# Side-chain replacements in a nanobody against a YugN-like protein

An arginine on a strand of the target, a YugN-like family protein from Paenibacillus, marks a binding site otherwise rich in aromatic residues. All structures and binding effects described here are computed predictions, not experimental measurements.

Target sequence: MIIENSGLIGLQSELHHLDDAADKVGFVRWQWEYYRATYDLKLTDRTTSSDYFLRLNTRAVEGKLESAHAVLNIEAVYIGRATFPHGLDYESPIPKHILEAAEQKLQQLKSLLA

Starting nanobody: EVQLVESGGGLVQPGGSLRLSCTASGMSLSHNIVGWYRQAPGNQRELAATIDILSRIYYADSVKGRFTISRDKNTVYLQMNSLKPEDTAVYYCHLLVDFGPGDRYDYWGQGTQVTVSS

Structure prediction before any mutation:
């Protein structure tokens, strides 16, 4: 699922500030290389024991991720169901309570980056 | 750029052991799907073992109990014990990188030959 109205798309932050704000909300810089990173937050649906990942896709617009002063742009926000062993399925339906929890986390992150 | 380099293949007697290593450069392996595929001559490439995004481990039935996959920061390993002639194949390291829908990349190593022969 693509989350289009989070208010985060287009926000830019230095890597150290984004890492700190993300950590306070419960995101982890999950996959990364010199110019790109995902920030992920796991949400568990206890009724089905399914795991969902709330994912920020980011890209360096200045510098490299080796530097705390690299500037990252939040390009997209996704949520996907974790599958075994193939990873996230972005086409799976998202339970309402999971989507609401994801939206709360996104607003919390937005307030820390404002 | 992401590059994967396998090592540890070779010729071994039946019942022997080998340890394969795959070192990634340009990316961390900590939270990616990483694994080992193998391809015997005349066959299709098949999944032998993989670690998923939740660190859950999959083994093919043909290797379960004999092979052990593990990883650290930039290296994924395959410990192969009790090797059989049917394990003879080129073993390929695999990394899946997923930045979102339509933004997924499969990376493969060059392969390392494992030959189990008396």
């Amino acid at each position: 699922m693509i989350i289009e109205n989070s208010g985060l798309i287009g926000l830019q932050s230095e890597l150290h500030h984004l890492d700190d704000a993300a950590d306070k909300v419960g995101f982890v810089r999950w996959q990364w290389e010199y110019y790109r990173a995902t920030y992920d937050l796991k949400l568990t649906d206890r009724t089905t024991s399914s795991d969902y990942f709330l994912r920020l896709n980011t890209r360096a617009v200045e510098g490299k991720l080796e530097s705390a002063h690299a500037v990252l742009n939040i390009e997209a926000v996704y949520i996907g169901r974790a599958t075994f062993p193939h990873g996230l399925d972005y086409e799976s339906p998202i339970p309402k309570h999971i989507l609401e929890a994801a939206e709360q986390k996104l607003q919390q992150l937005k307030s820390l980056l404002a | 750029e992401v590059q994967l380099v396998e090592s540890g293949g070779g010729l071994v007697q039946p019942g022997g052991s080998l340890r394969l290593s795959c070192t990634a450069s340009g990316m961390s392996l900590s939270h990616n799907i990483v694994g080992w595929y193998r391809q015997a001559p005349g066959n299709q490439r098949e999944l032998a073992a993989t670690i998923d995004i939740l660190s859950r481990i999959y083994y093919a039935d043909s290797v379960k109990g004999r092979f052990t996959i593990s990883r650290d920061k930039n290296t994924v390993y395959l410990q192969m014990n009790s090797l059989k002639p049917e394990d003879t194949a080129v073993y390929y390291c695999h990394l899946l990188v997923d930045f979102g829908p339509g933004d997924r990349y499969d990376y493969w190593g060059q392969g390392t030959q494992v030959t189990v022969s008396s």

Numbering is sequential along each chain and follows no antibody scheme. Initially, the nanobody's CDR1 loop meets target W30 and Q31, CDR2 covers target F53 and the F84–L88 stretch, and CDR3 reaches target R36, R55 and Y90. All replacements are in the binder, and each mutant is compared with the parent, the best design so far.

## 1. S28->P + S30->R + I53->P

Following S28->P + S30->R + I53->P, the complex is predicted to be more stable. In CDR1, P28 rests against target E33 and Y34, whereas serine only grazed W32; position 30 makes no lasting contact either way. In CDR2, residue 53 leaves target F53, G87 and L88 for W30 and Q31. Binder H31 gains a main-chain hydrogen bond with target W32. The prolines may stiffen the loops favorably, but their effects are not separated. This mutant becomes the parent.

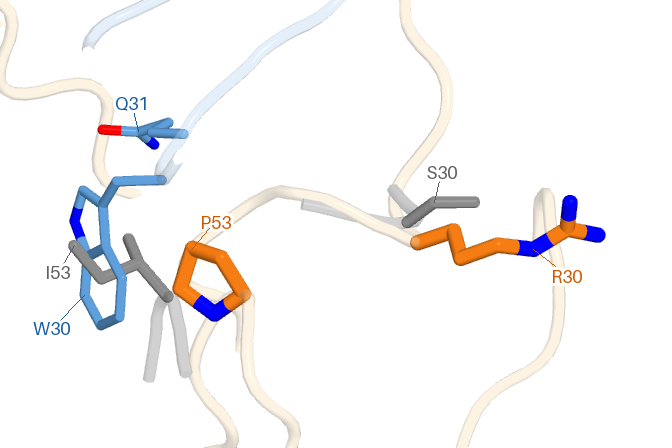
I53->P and S30->R with target W30 and Q31, the old binder overlaid on the new pose (old side chains gray, new orange, target blue). In every panel, a dashed line is a polar contact in that particular model; a bond that most other predictions lack is treated as absent in the text.

## 2. D98->E

The D98->E mutant, modelled with the target, is seemingly a weaker binder. This CDR3 residue keeps its salt bridge to target R55 and its side-chain hydrogen bonds to L88 and Y90, but its backbone no longer bonds to R55. Binder G100 also loses its bond to target Y90. The extra methylene probably displaces the loop.

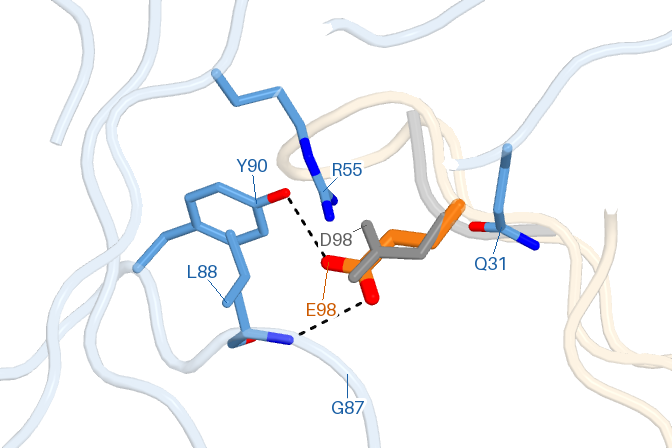
D98->E with target Q31, R55, L88 and Y90.

## 3. N32->Q + P53->F

Against the parent, N32->Q + P53->F likely loses heavily on predicted binding. Binder Q32 lacks the asparagine's hydrogen bond to target Q31, and the new phenylalanine reaches target F53, A82, G87 and L88. The pose shifts, breaking the main-chain bond between binder H31 and target W32. The bulky ring may pull CDR1 out of place, though neither replacement is isolated.

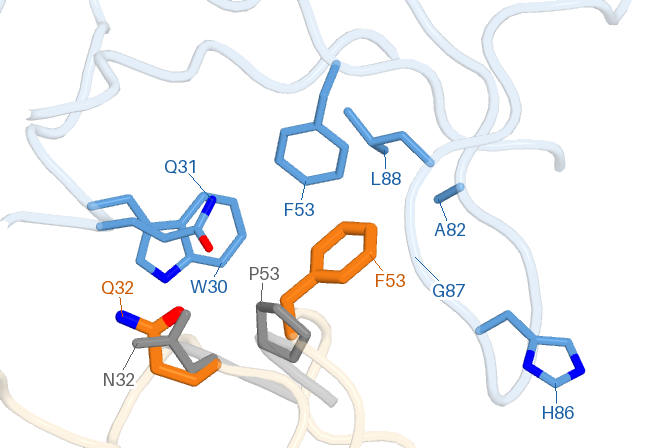
N32->Q and P53->F with target W30, Q31, F53 and L88, the old binder overlaid on the new pose.

## 4. D98->G

The D98->G mutant shows much poorer predicted binding. Glycine keeps only a backbone bond to target Q31, giving up R55, L88 and Y90. The carboxylate appears to anchor CDR3 by pairing with the arginine while accepting nearby hydrogen bonds.

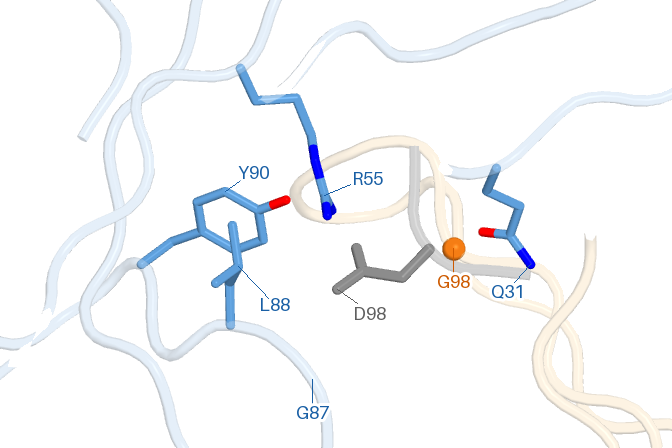
D98->G with target Q31, R55, L88 and Y90.

## 5. H31->S + N32->Y + P101->S

Following H31->S + N32->Y + P101->S, the modelled complex is less stable. Binder S31 still bonds to the backbone of target W32 but loses the histidine's packing there. Binder Y32 touches target Q31 without a hydrogen bond, and S101 in CDR3 keeps target Y90 but loses Y78. Any of these losses could contribute.

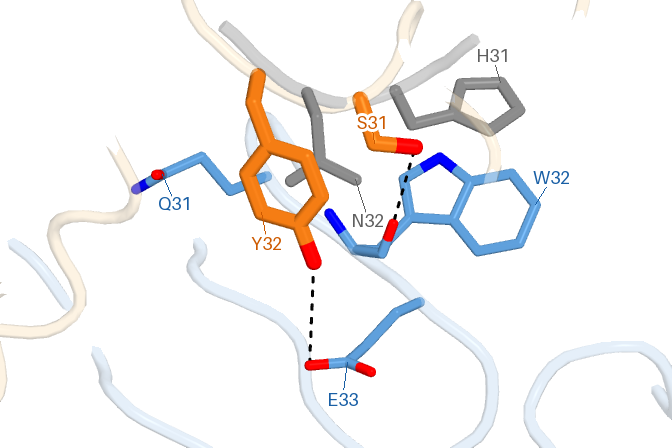
H31->S and N32->Y with target Q31, W32 and E33.

## 6. D52->E

Modelled with the target, D52->E appears to be a stronger binder. In CDR2, aspartate touches only target W30, while glutamate also reaches F84. No salt bridge forms, so the gain plausibly comes from the longer chain lying against both rings. This mutant becomes the parent.

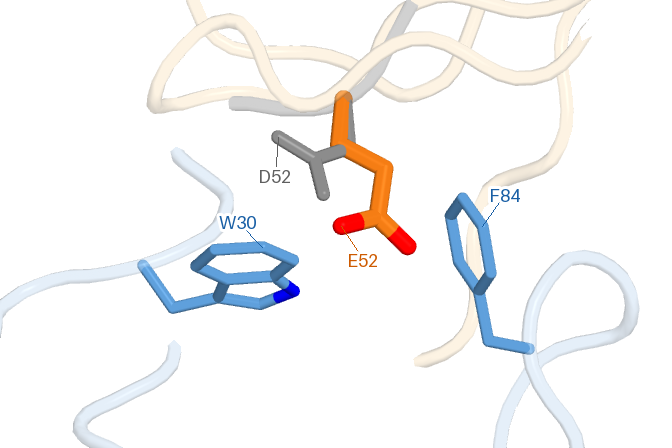
D52->E with target W30 and F84.

## 7. E52->Q + D98->N

Against the parent, E52->Q + D98->N is predicted to lose by a wide margin. Binder Q52 trades target F84 for H86 and a bond to the P85 backbone. Binder N98 retains its backbone bonds but loses the R55 salt bridge and the links to target L88 and Y90. The lost charge at 98 is the likelier cause, given mutant 4, but is not tested alone.

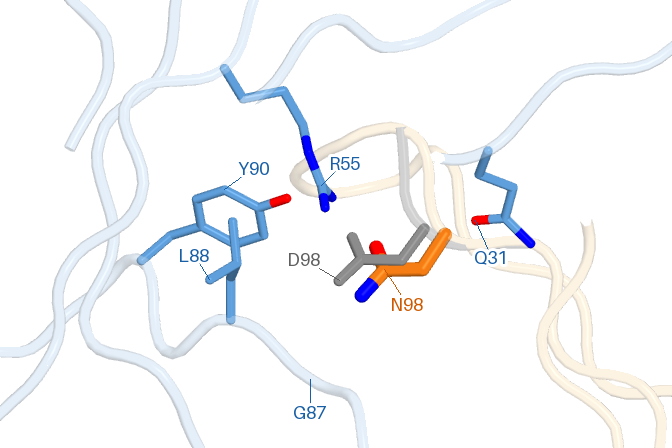
D98->N with target Q31, R55, L88 and Y90.

## 8. N32->Q + F99->Y

The N32->Q + F99->Y mutant shows better predicted binding. Binder Q32 keeps the hydrogen bond to target Q31 and adds one to the W32 backbone. In CDR3, Y99 lies against target Q31, R36 and T38, as phenylalanine did. Glutamine's longer reach may explain the gain, although the replacements are not separated. This mutant becomes the parent.

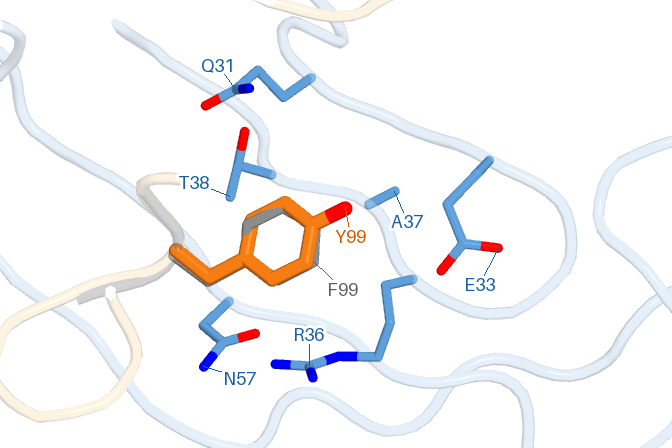
F99->Y with target Q31, R36 and T38.

## 9. Y58->F + D98->T + G100->R

Following Y58->F + D98->T + G100->R, the computed complex is far less stable. F58 in CDR2 keeps target F84 and P85 and adds H86. Binder T98 only brushes the aspartate's former partners, and R100 exchanges a backbone bond to target Y90 for one to Y78. Loss of the anchor at 98 is again a plausible cause.

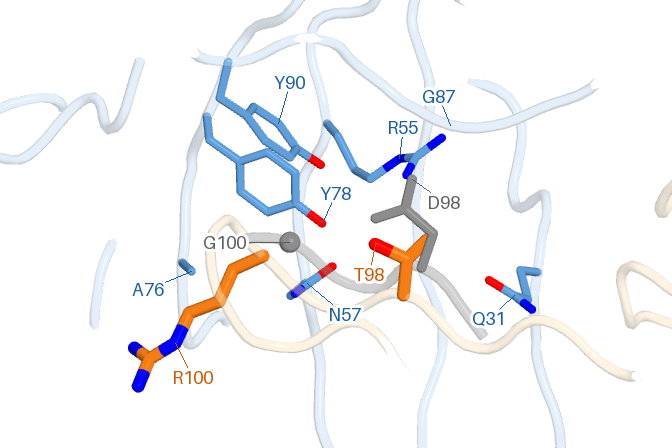
D98->T and G100->R with target R55, Y78 and Y90.

## 10. Y99->N

The Y99->N mutant seems to bind the modelled target about as well as the parent, which is retained. Asparagine stays against target R36 but leaves Q31 and T38, suggesting that an aromatic ring is dispensable here.

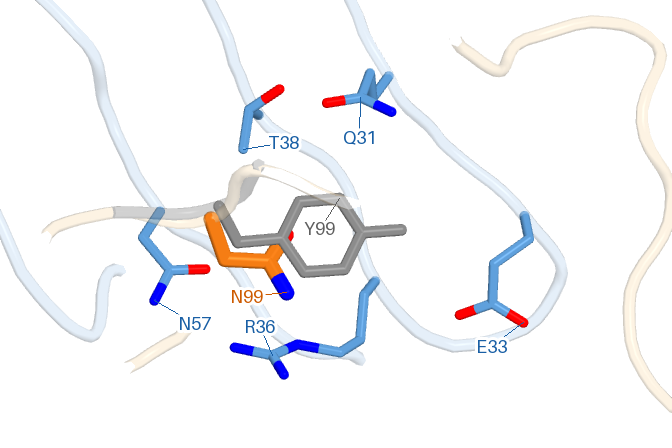
Y99->N with target Q31, R36 and T38.

## 11. V97->S

Against the parent, V97->S likely ties on predicted binding and is not kept. Either side chain at this CDR3 position only skims target Q31, so its polarity probably matters little.

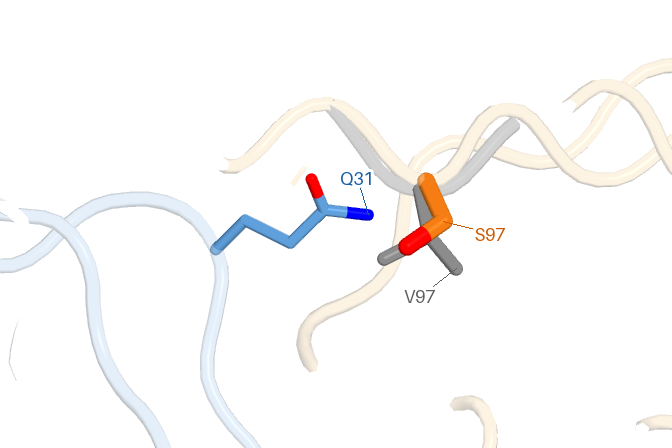
V97->S with target Q31.

## 12. Y99->N + G100->Y

The Y99->N + G100->Y mutant shows poorer predicted binding. Binder N99 now hydrogen-bonds to target R36 and Y78, while Y100 leans on Y78 and loses glycine's backbone bond to Y90. Because Y99->N alone is neutral, G100->Y is implicated; the loop may need glycine's conformational freedom.

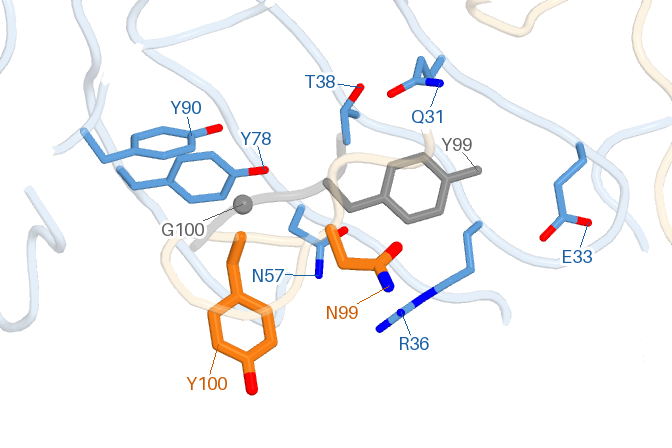
Y99->N and G100->Y with target R36, Y78 and Y90.

## 13. Y58->R

Following Y58->R, the complex is predicted to be about equally stable, and the parent stays. Arginine keeps target F84 but loses P85. Binder E52 and R56 leave F84, while I33, T50 and E52 gain contact with target H86, which may compensate.

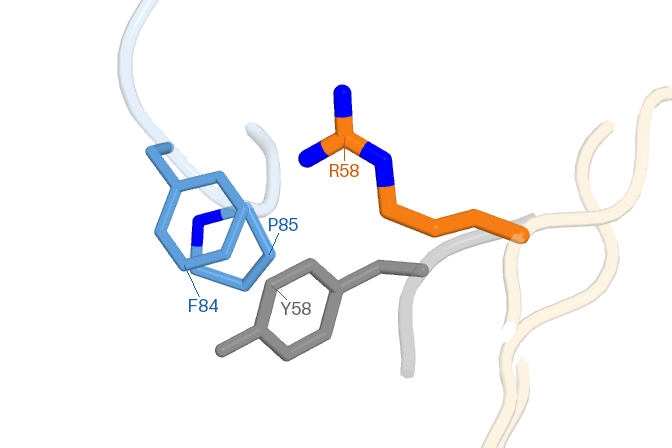
Y58->R with target F84 and P85.

## 14. P53->L

Modelled with the target, P53->L appears to be a much weaker binder. Leucine keeps target W30 but leaves Q31 for F53 and L88. Binder Q32 and I33 lose interactions with target Q31, and binder R56 approaches the like charge of target K42. As with isoleucine and phenylalanine, reaching toward target F53 seems a poor trade for proline's fit beside Q31.

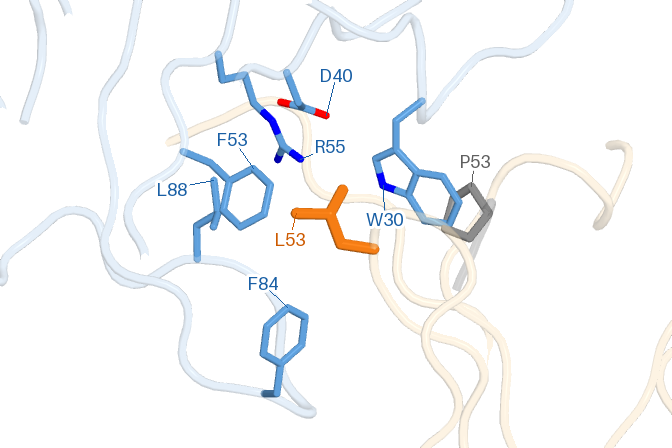
P53->L with target W30, F53 and L88, the old binder overlaid on the new pose.

## 15. Y58->V

Against the parent, Y58->V is expected to tie on binding and is not adopted. Like arginine, valine keeps target F84 and loses P85, while other binder residues settle against H86. Position 58 appears tolerant of both size and charge.

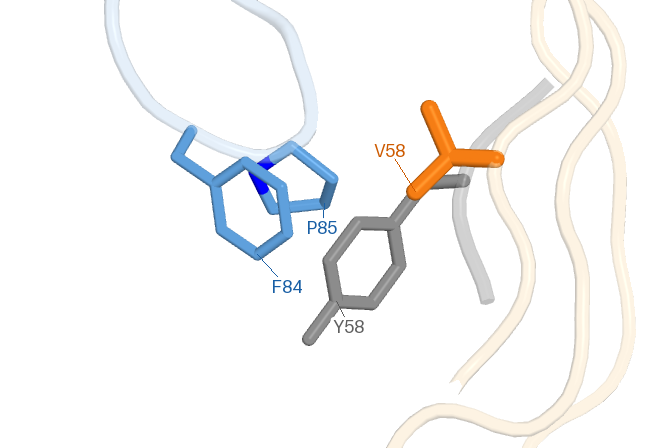
Y58->V with target F84 and P85.

## 16. E52->N + D103->S

The E52->N + D103->S mutant shows essentially unchanged predicted binding, so the parent stands. Binder N52 keeps target W30 but loses F84, and S103 in CDR3 gives up a salt bridge to target R36 and a hydrogen bond to N57. Binder I33 and T50 gain contact with target H86, but the contacts do not fully explain the tie.

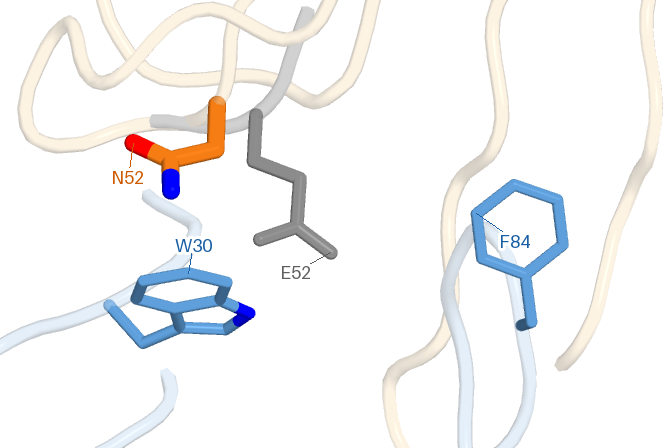
E52->N with target W30 and F84.

## 17. T50->S

Following T50->S, the modelled complex is about as stable as before, and the parent is kept. Both residues at this CDR2 position only graze target P85, so the lost methyl group probably contributes little.

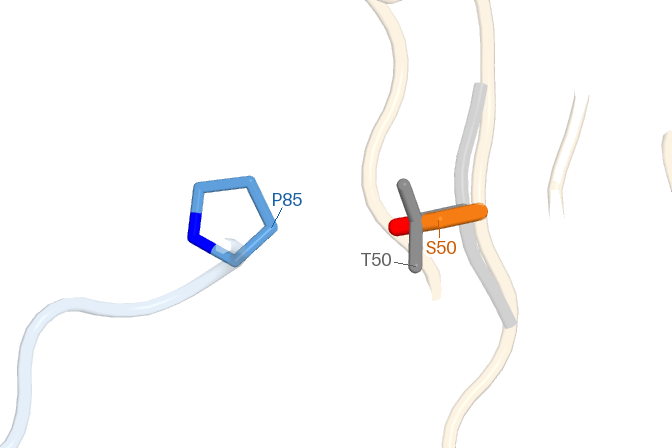
T50->S with target P85.

## Best design and preferences of the site

The best design is mutant 8, which carries S28->P + S30->R + N32->Q + D52->E + I53->P + F99->Y. Its interface is modelled with confidence, and its predicted binding is far better than that of the starting nanobody.

Final nanobody: EVQLVESGGGLVQPGGSLRLSCTASGMPLRHQIVGWYRQAPGNQRELAATIEPLSRIYYADSVKGRFTISRDKNTVYLQMNSLKPEDTAVYYCHLLVDYGPGDRYDYWGQGTQVTVSS

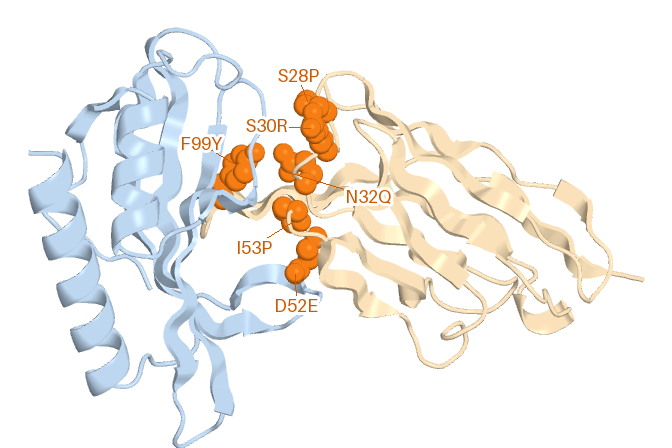
The final complex, with the target pale blue, the binder pale orange and side chains that differ from the start as orange spheres.

The predictions most clearly favor aspartate at binder position 98, where a short acidic side chain engages target R55, L88 and Y90, and proline at 53, against target W30 and Q31. They also favor glycine at 100, bonded through its backbone to target Y90. Glutamate at 52, spanning target W30 and F84, is preferred to aspartate, though asparagine is tolerated alongside D103->S. In CDR1, binder P28, H31 and Q32 follow target Q31 through Y34 with packing and hydrogen bonds, but their support comes only from combined replacements.

Binder positions 50, 58, 97 and 99 accept the single replacements tried, and the salt bridge from 103 appears dispensable. The predictions disfavor lengthening or removing the acid at 98, adding bulk at 100, and placing large hydrophobic side chains at 53, even where these reach more of the target's surface.